The difficulty with this site on the bacterial DUF3109 family protein was its mixed chemistry. Hydrophobic side chains sat among charged ones, on helices and the loops between them, so a binder had to cover the greasy parts without burying a charge unpaired. The binder here was a nanobody (VHH). All the structures and binding outcomes below came from computational prediction, and none was measured in an assay.

Target sequence: MKKFIIDDRIFTVKFSCDVNKCKGACCTLKGAGGAPLLEEEVKIVKRNIEKAKKYLTDEHISALNEYGFYEKSNTDYTLNSVNDKECVFAYYENGIANCSFQKAFLEGESDFIKPVSCHLFPVRIHGLKRNIMKYESIYECEDALDKGIMENTTIFEFAKEALIREYGSKLYIELKNKYLNNY

Starting nanobody: QVQLVETGGGLVQAGGSLRLSCAASGNLGFILETGWYRQAPGKQRELVAAINAYGSAEYADSVQGRFTISRDNAKNAVYLQMNSLTPEDTAVYFCNAQDLTRGPSLTSNDYWGQGTQVTVSS

The two are predicted to dock like this:
């Protein structure tokens, strides 16, 4: 079993995102750069980039052509941002940031859902062994906290599909039994 | 609309083998993970084996090395080869698939078959 150092808030904080209410916080993440990108995902993004471009503005397409879609620092990859805020792959619809990869997936044009870090959000994976699991709390997600309370849904439960995507059901069930049942 | 159908269960002597098959009737979305769970009388349903969209397999500790999961994407089918069976493997085996639907929003569905009985006699 992969051992994690886990932020207790993942099992205790209520969280449930509604794309119509969250304003696309996963596509406008704060910090020194964009969302984390796995090294193995670089090739996957390259294979799907033209499908994403269908939904991007000329500004974002120009940014992709000039700067590419990621920066590398040592072993860390991060997606590029536009305007020091939105992900280069974000587009806006009715004032809400959306992921162009997810749009292509939903339209049946791609089997690539979105970068796994964006799917996992608000769960973040840290450490050289990717064994530290933390809650990334951002102000822009306050509506998700209220919805999580109403639905009685923890961050862990909200991230179920992304955790199964990345780690499988065996690990998800083991973490549920070990940590959720202890609270 | 979508229905998972298991075949291949039955009665077998200890030490024997069985091969379970699961096929979907209808159209599944993008399959995140598919696999097999089992439930013995008086026990909770437990994961036996699962395989993800990329072909990576995982197994319960109790079946590791004896069972093998495989997937045929062309036939939209998943298989469980069960070798070296013991009476402790006696259970109803359920096929499971978790998908992500394509459409106006990203939605997951969790589909279950009706189960197939596996009985391992001494």
């Amino acid at each position: 079993m992969k051992k994690f150092i886990i932020d207790d808030r993942i099992f205790t904080v209520k969280f449930s995102c509604d794309v119509n209410k969250c304003k696309g916080a996963c596509c406008t993440l704060k910090g020194a750069g964009g969302a984390p990108l796995l090294e193995e995902e670089v090739k996957i993004v390259k294979r799907n980039i033209e499908k994403a471009k269908k939904y991007l503005t000329d500004e974002h397409i120009s940014a992709l052509n000039e700067y590419g879609f990621y920066e590398k620092s040592n072993t860390d990859y991060t997606l590029n941002s536009v305007n020091d805020k939105e992900c280069v792959f974000a587009y806006y619809e009715n004032g809400i940031a959306n992921c162009s990869f997810q749009k292509a997936f939903l339209e049946g044009e791609s089997d690539f859902i979105k970068p796994v870090s964006c799917h996992l959000f608000p769960v973040r994976i840290h450490g050289l062994k990717r064994n530290i699991m933390k809650y990334e709390s951002i102000y822009e997600c306050e509506d998700a906290l209220d919805k999580g309370i109403m639905e009685n849904t923890t961050i862990f439960e909200f991230a179920k599909e992304a955790l199964i995507r990345e780690y499988g059901s065996k690990l998800y069930i083991e973490l549920k039994n070990k940590y959720l049942n202890n609270y | 609309q979508v229905q998972l159908v298991e075949t291949g269960g039955g009665l077998v002597q200890a030490g024997g083998s069985l091969r379970l098959s699961c096929a979907a009737s209808g159209n599944l979305g993008f399959i995140l993970e598919t696999g097999w769970y089992r439930q013995a009388p008086g026990k909770q349903r437990e994961l036996v084996a699962a395989i993800n969209a990329y072909g990576s397999a995982e197994y319960a500790d109790s079946v590791q090395g004896r069972f093998t999961i495989s997937r045929d994407n062309a036939k939209n089918a998943v298989y469980l080869q069960m070798n070296s069976l013991t009476p402790e493997d006696t259970a109803v085996y359920f096929c499971n698939a978790q998908d992500l639907t394509r459409g106006p929003s990203l939605t997951s569905n969790d589909y279950w078959g009706q189960g197939t009985q596996v009985t391992v006699s001494s």

Numbering runs sequentially along each chain and follows no antibody scheme. Swaps were always in the binder, and each candidate was built on and compared with the working design, meaning the best one up to that point.

The first candidate was p.Glu33Asn in CDR1. The glutamate lay against target Ile164 and Ser169 and hydrogen-bonded to both the side chain and backbone of Ser169. Against the target, this swap made for a far worse predicted binder. No reliable bound arrangement emerged. Asparagine is shorter and neutral, so it probably could not replace a carboxylate as acceptor for those bonds.

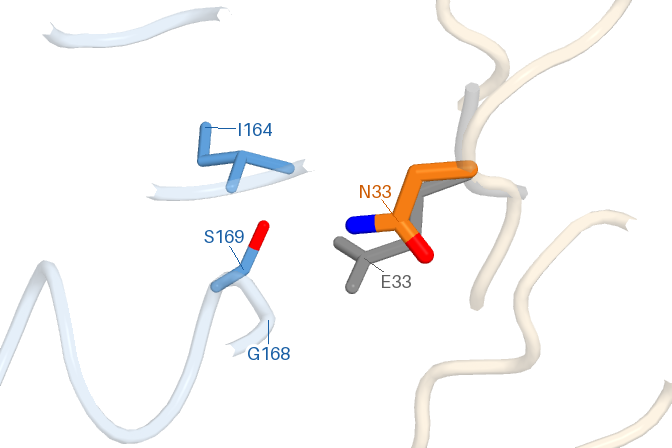
The p.Glu33Asn swap overlaid on the earlier pose near Ile164, Gly168 and Ser169, with the old side chain gray, the new one orange and target residues blue. In every panel, a dashed line is a polar contact in that particular model; the text goes by what most predictions agree on, which may be fewer bonds.

Next came p.Gln98Glu in CDR3, where the glutamine only grazed target Lys160 and Ile164. As long as this swap was included, the binder was predicted to fall far short of the working design. Its placement became uncertain. The two side chains are nearly the same shape, which pointed to charge, perhaps repulsion from nearby target Glu161.

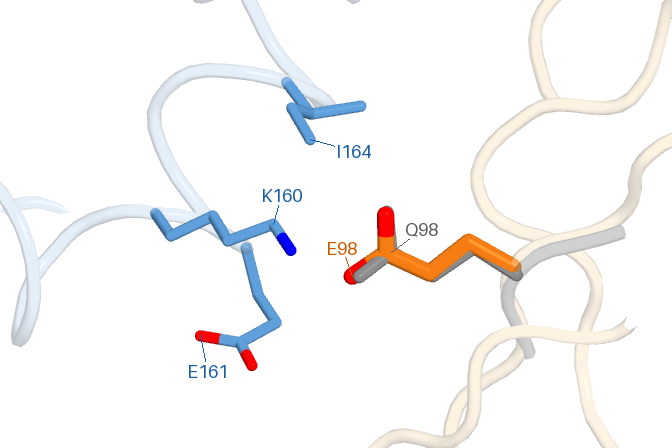
The p.Gln98Glu swap beside target Lys160, Glu161 and Ile164.

Another CDR3 candidate, p.Gly103Met, replaced a glycine that formed a backbone-to-backbone hydrogen bond with target Leu106. As a result, much of the predicted affinity was lost. The complex had no dependable geometry, possibly because a side chain disturbed the close backbone approach used in this pose.

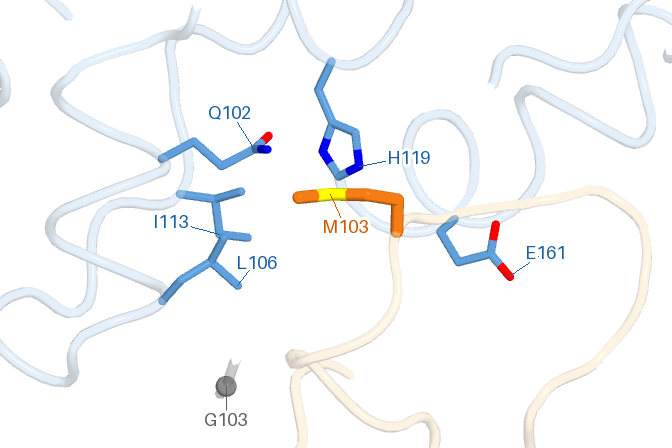
The p.Gly103Met swap overlaid on the earlier pose among target Gln102, Leu106, Ile113, His119 and Glu161.

The pair p.Glu33Asp/p.Glu58Trp changed the Ser169 partner together with a CDR2 glutamate that touched target Gly168 and Lys170 and bonded to the backbone of Ser169 and Lys170. If both swaps were made, the binder was expected to bind worse. Asp33 kept the Ser169 bonds but traded Ile164 for Gly168, while Trp58 merely leaned on Lys170. Binder Tyr59 and Asp61 also lost their polar links to that lysine. The loosening around Lys170 was a plausible cause, though neither swap was tested alone.

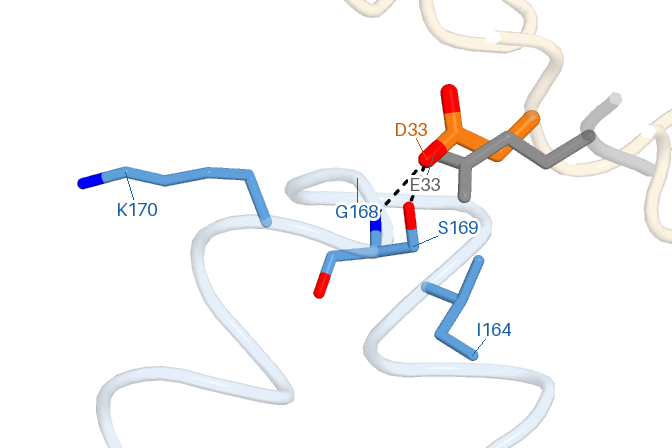
The p.Glu33Asp swap near target Ile164, Gly168, Ser169 and Lys170.

With p.Gly103Ala, the glycine bonded to target Leu106 gained just a methyl group. The binder's modelled grip was thereby greatly loosened. No convincing complex was found, suggesting that in this design the loop depended on glycine's flexibility or small size.

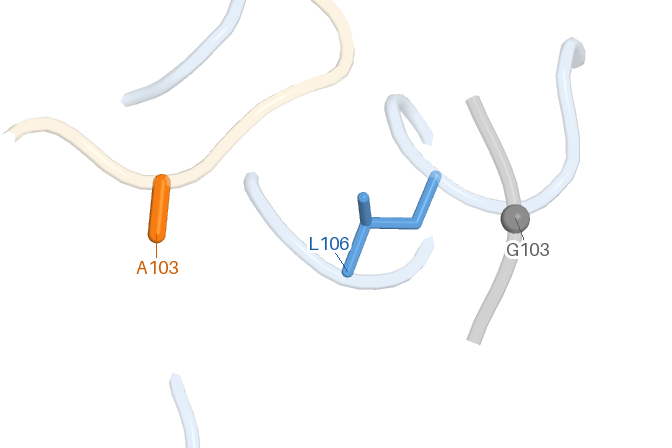
The p.Gly103Ala swap overlaid on the earlier pose beside target Leu106.

The candidate p.Gly103Asn/p.Ser108Asn changed that glycine along with a CDR3 serine that touched and hydrogen-bonded to target Glu161. Together they made for a far worse predicted binder, again without a settled position. The earlier results made position 103 the obvious suspect, but the share due to Asn108 was unknown.

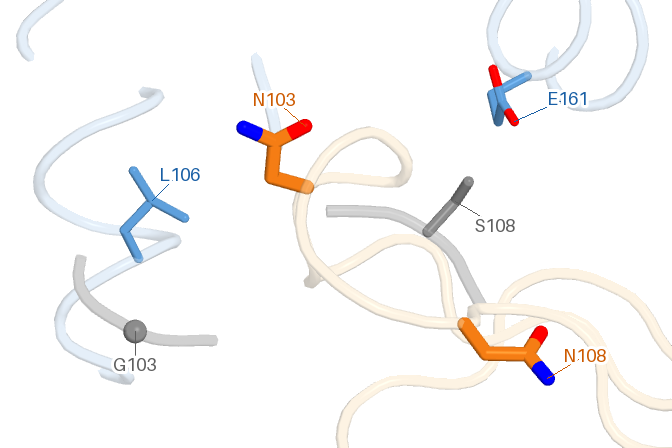
The p.Gly103Asn/p.Ser108Asn swaps overlaid on the earlier pose near target Leu106 and Glu161.

In CDR2, p.Asn52Ser replaced an asparagine that had no consistent contact with the target. With this swap included, the binder was predicted to outbind the working design, and it took over that role. Serine had no consistent contact either, so the contacts did not explain the gain. An effect on the shape of CDR2 was one possibility.

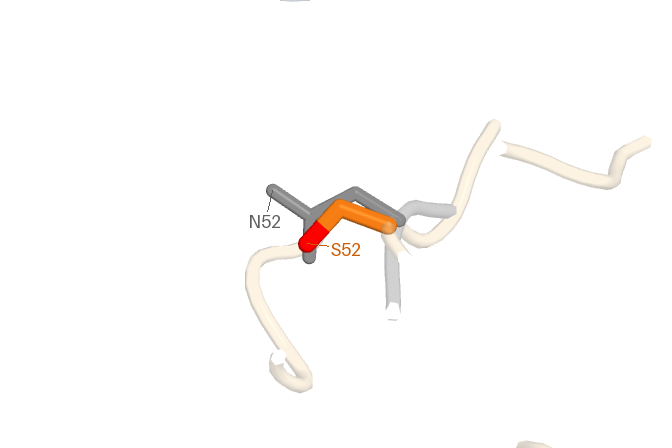
The p.Asn52Ser swap, with no target residue close enough to be drawn.

Then came p.Phe30Met/p.Gly103Thr. In the design carrying Ser52, the CDR1 phenylalanine rested on target Phe105 and Asp111, while Gly103 now only brushed Leu106. As a result of the pair, a great deal of predicted affinity was gained, and both swaps were carried forward. Met30 kept the old contacts and added Ile113 and Arg165, as a flexible hydrophobic chain might on an uneven surface. Thr103 still hardly met Leu106. Elsewhere, binder Tyr54 picked up target Glu40 and a hydrogen bond to Glu41, while binder Glu58 lost its bond to the Ser169 backbone. Neither swap could be credited alone. Evidently position 103 could accept a side chain here, perhaps because its backbone bond was already gone.

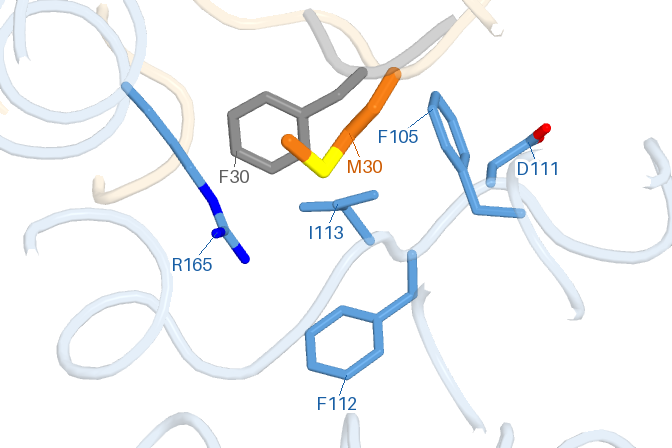
The p.Phe30Met swap, with the old binder overlaid on the new pose, among target Phe105, Asp111, Phe112, Ile113 and Arg165.

The swap p.Tyr54Leu removed a CDR2 ring that lay against target Leu38, Glu40, Glu41, Val116, Arg165 and Glu166. The tyrosine also hydrogen-bonded to Glu41 and Arg165 and paired its backbone with that of Arg165. If this swap was made, the binder was expected to bind far worse. It could no longer be placed reliably. Leucine lacks the ring and hydroxyl, and this particular design may have relied on them.

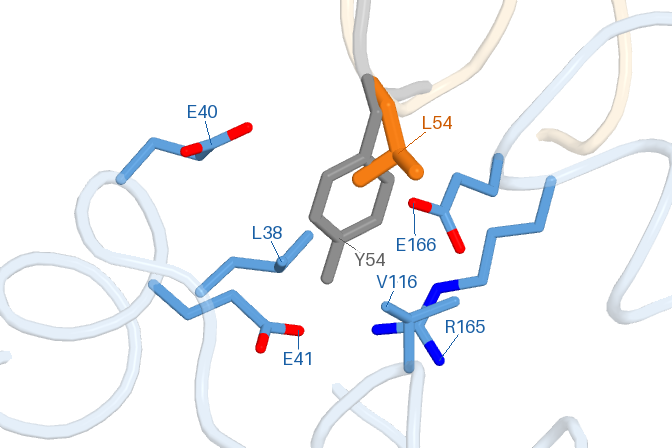
The p.Tyr54Leu swap overlaid on the earlier pose among target Leu38, Glu40, Glu41, Val116, Arg165 and Glu166.

The binder was next altered by p.Glu58Asn, at a glutamate that touched target Lys170 and bonded to its backbone. Its predicted grip was thereby tightened, and this became the working design. Asn58 still lay against Lys170 but bonded to the backbone of Tyr167 instead, while binder Tyr54 lost touch with Glu40. An amide can donate a hydrogen bond to a backbone carbonyl, which a carboxylate cannot, and that may have suited this stretch.

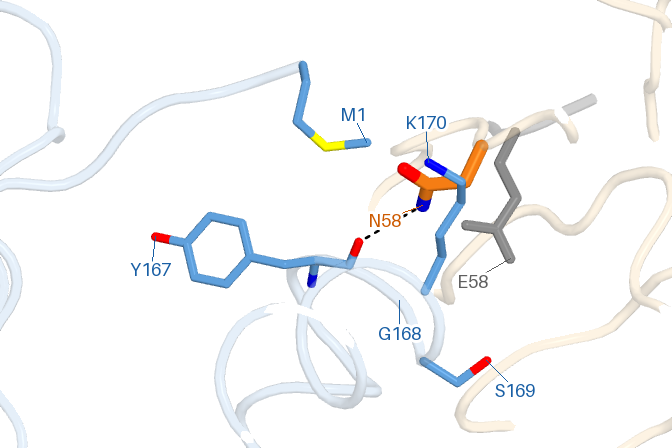
The p.Glu58Asn swap beside target Tyr167, Gly168, Ser169 and Lys170.

On this background p.Tyr54Leu was tried again, with the tyrosine holding all its earlier partners except Glu40. Against the target, it made for an essentially unchanged predicted binder, and tyrosine stayed. Leu54 gave up Glu41 and the side-chain hydrogen bonds but kept Leu38, Val116, Arg165, Glu166 and the backbone pairing. Binder Gln98 gained a bond to target Ser169, and binder Ser108 gained one from its backbone to Glu161. Since the backgrounds differed only at position 58, Asn58 apparently steadied the interface enough to make the ring dispensable.

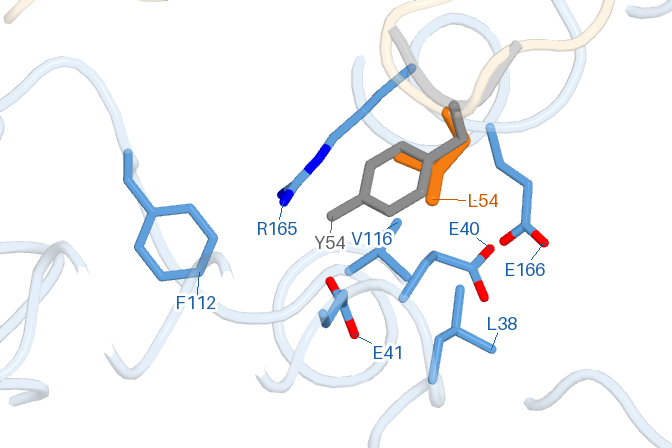
The p.Tyr54Leu swap among target Leu38, Glu41, Val116, Arg165 and Glu166.

The pair p.Tyr54Arg/p.Ser108Thr replaced the same tyrosine and the serine bonded to target Glu161. As long as both were included, the binder was predicted to track the working design closely, and neither was kept. Arg54 preserved the backbone pairing and most of the packing. It formed salt bridges with target Glu40 and Glu166 but came close to the like charge of Arg130. Thr108 touched Glu161 without the hydrogen bond. Gains and losses may simply have cancelled.

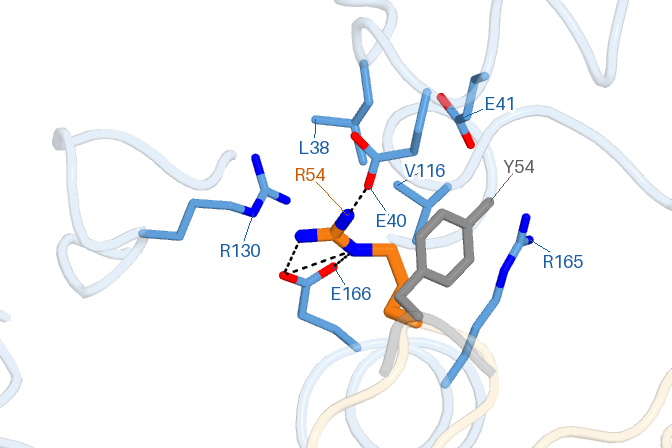
The p.Tyr54Arg swap among target Leu38, Glu40, Glu41, Val116, Arg130, Arg165 and Glu166.

In p.Met30Glu/p.Leu100Trp, the methionine had covered target Phe105, Asp111, Phe112, Ile113 and Arg165, and the CDR3 leucine had met Phe105, Ile113, His119 and Glu161. As a result of these swaps, predicted affinity dropped sharply. No trustworthy pose remained. Glutamate would put a charge on hydrophobic surface beside Asp111, and tryptophan could crowd the space that leucine filled, so either might have been responsible.

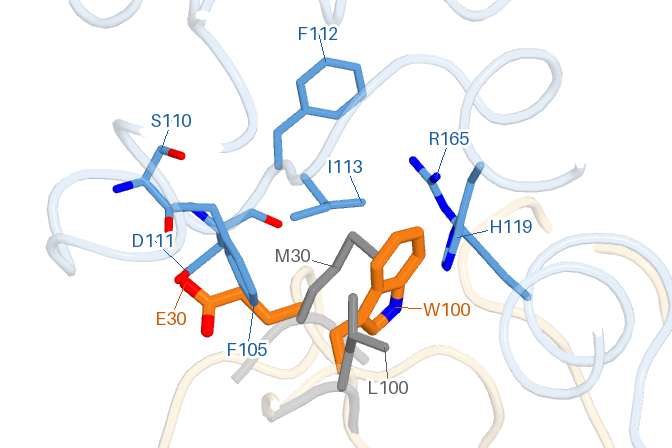
The p.Met30Glu/p.Leu100Trp swaps overlaid on the earlier pose near target Phe105, Asp111, Phe112, Ile113, His119 and Arg165.

The CDR1 pair p.Leu32Ile/p.Glu33Tyr changed a leucine resting on target Glu161 and Arg165, plus the glutamate that bonded to Ser169 and touched Ile164 and Gly168. If both were made, the binder was expected to bind far worse. Its position was left unresolved. Losing the carboxylate for a bulky ring fitted the earlier pattern at position 33, though isoleucine's branching could also have contributed.

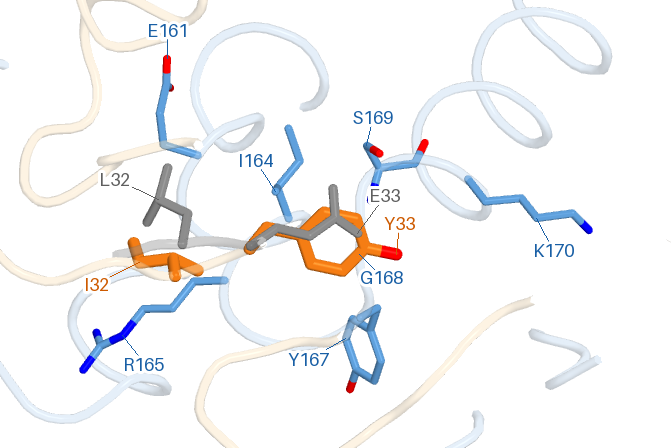
The p.Leu32Ile/p.Glu33Tyr swaps overlaid on the earlier pose near target Glu161, Ile164, Arg165, Gly168 and Ser169.

The binder was then altered by p.Tyr54Lys, at the tyrosine spanning target Leu38, Glu41, Val116, Arg165 and Glu166. Its modelled grip was thereby much loosened, with no well-defined complex. Positive charge alone was a poor explanation, since the arginine candidate had held up. Lysine may have packed less well than a ring, a branched chain or a flat guanidinium, but no contacts were available to confirm that.

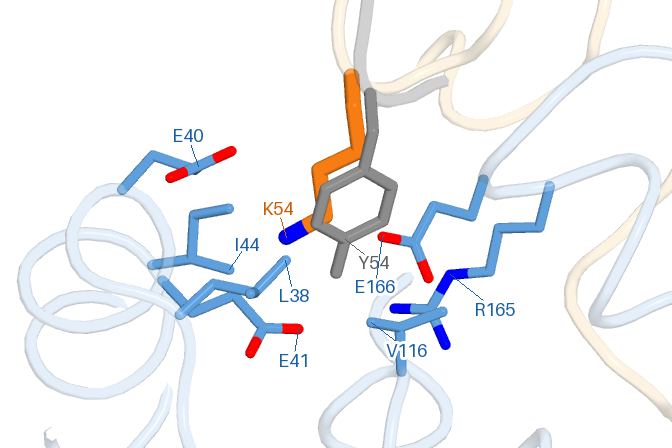
The p.Tyr54Lys swap overlaid on the earlier pose among target Leu38, Glu40, Glu41, Val116, Arg165 and Glu166.

The candidate p.Gln98Gly/p.Leu106Ser trimmed two CDR3 residues, the glutamine lying on target Ile164 and the binder's own Leu106 lying on target Ile113. It made for a far worse predicted binder. No bound arrangement could be trusted. Both swaps stripped cover from hydrophobic target residues, and glycine may also have slackened the loop, but their effects could not be separated.

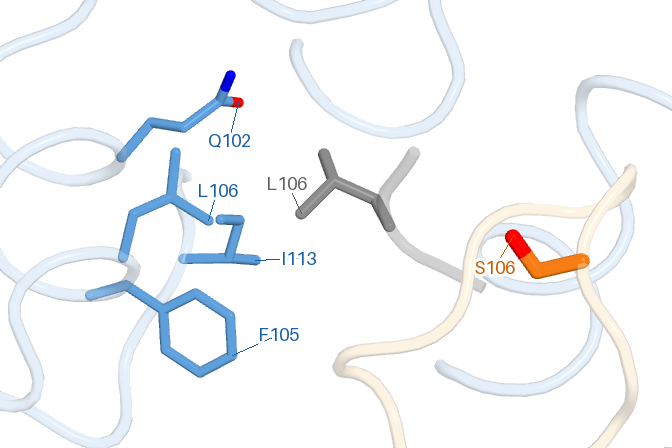
The p.Leu106Ser swap overlaid on the earlier pose near target Gln102, Phe105, Leu106 and Ile113.

The best design overall was therefore p.Phe30Met/p.Asn52Ser/p.Glu58Asn/p.Gly103Thr. It was predicted to bind far better than the starting nanobody, with a confidently modelled interface.

Final sequence: QVQLVETGGGLVQAGGSLRLSCAASGNLGMILETGWYRQAPGKQRELVAAISAYGSANYADSVQGRFTISRDNAKNAVYLQMNSLTPEDTAVYFCNAQDLTRTPSLTSNDYWGQGTQVTVSS

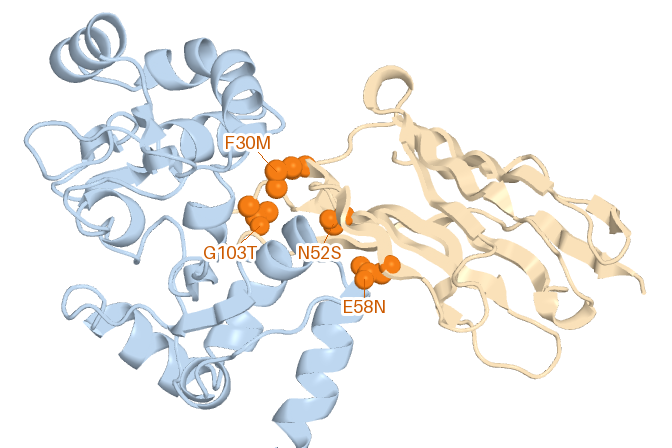
The whole final complex, with the target pale blue, the binder pale orange and the side chains that differ from the start as orange spheres.

Taken together, the predictions favored flexible or medium-sized hydrophobic side chains over target Phe105 and Ile113. Binder Met30, Leu100 and Leu106 supplied that cover, with Arg102 pairing with target Asp111 at the edge. Along target residues 161 to 170, they favored a carboxylate at binder position 33 for Ser169, a neutral glutamine at 98 against Ile164, and small polar residues in CDR2 facing the backbone. In the final model, binder Ser52 and Ser56 bonded to the backbone of Glu166, and Asn58 to that of Tyr167. Position 54 called for a side chain that could cover target Leu38 and Val116 while its backbone paired with Arg165. Tyrosine was the safest choice there, with leucine and arginine tolerated in designs carrying Asn58.

The predictions argued against losing the acid at 33, adding one at 98, or placing lysine at 54. They also disfavored the paired changes that put charge, extra bulk or a small polar group over the hydrophobic patch. Positions 54 and 103 both appeared to depend on the rest of the binder, so a swap at either was worth retesting once the design around it had changed.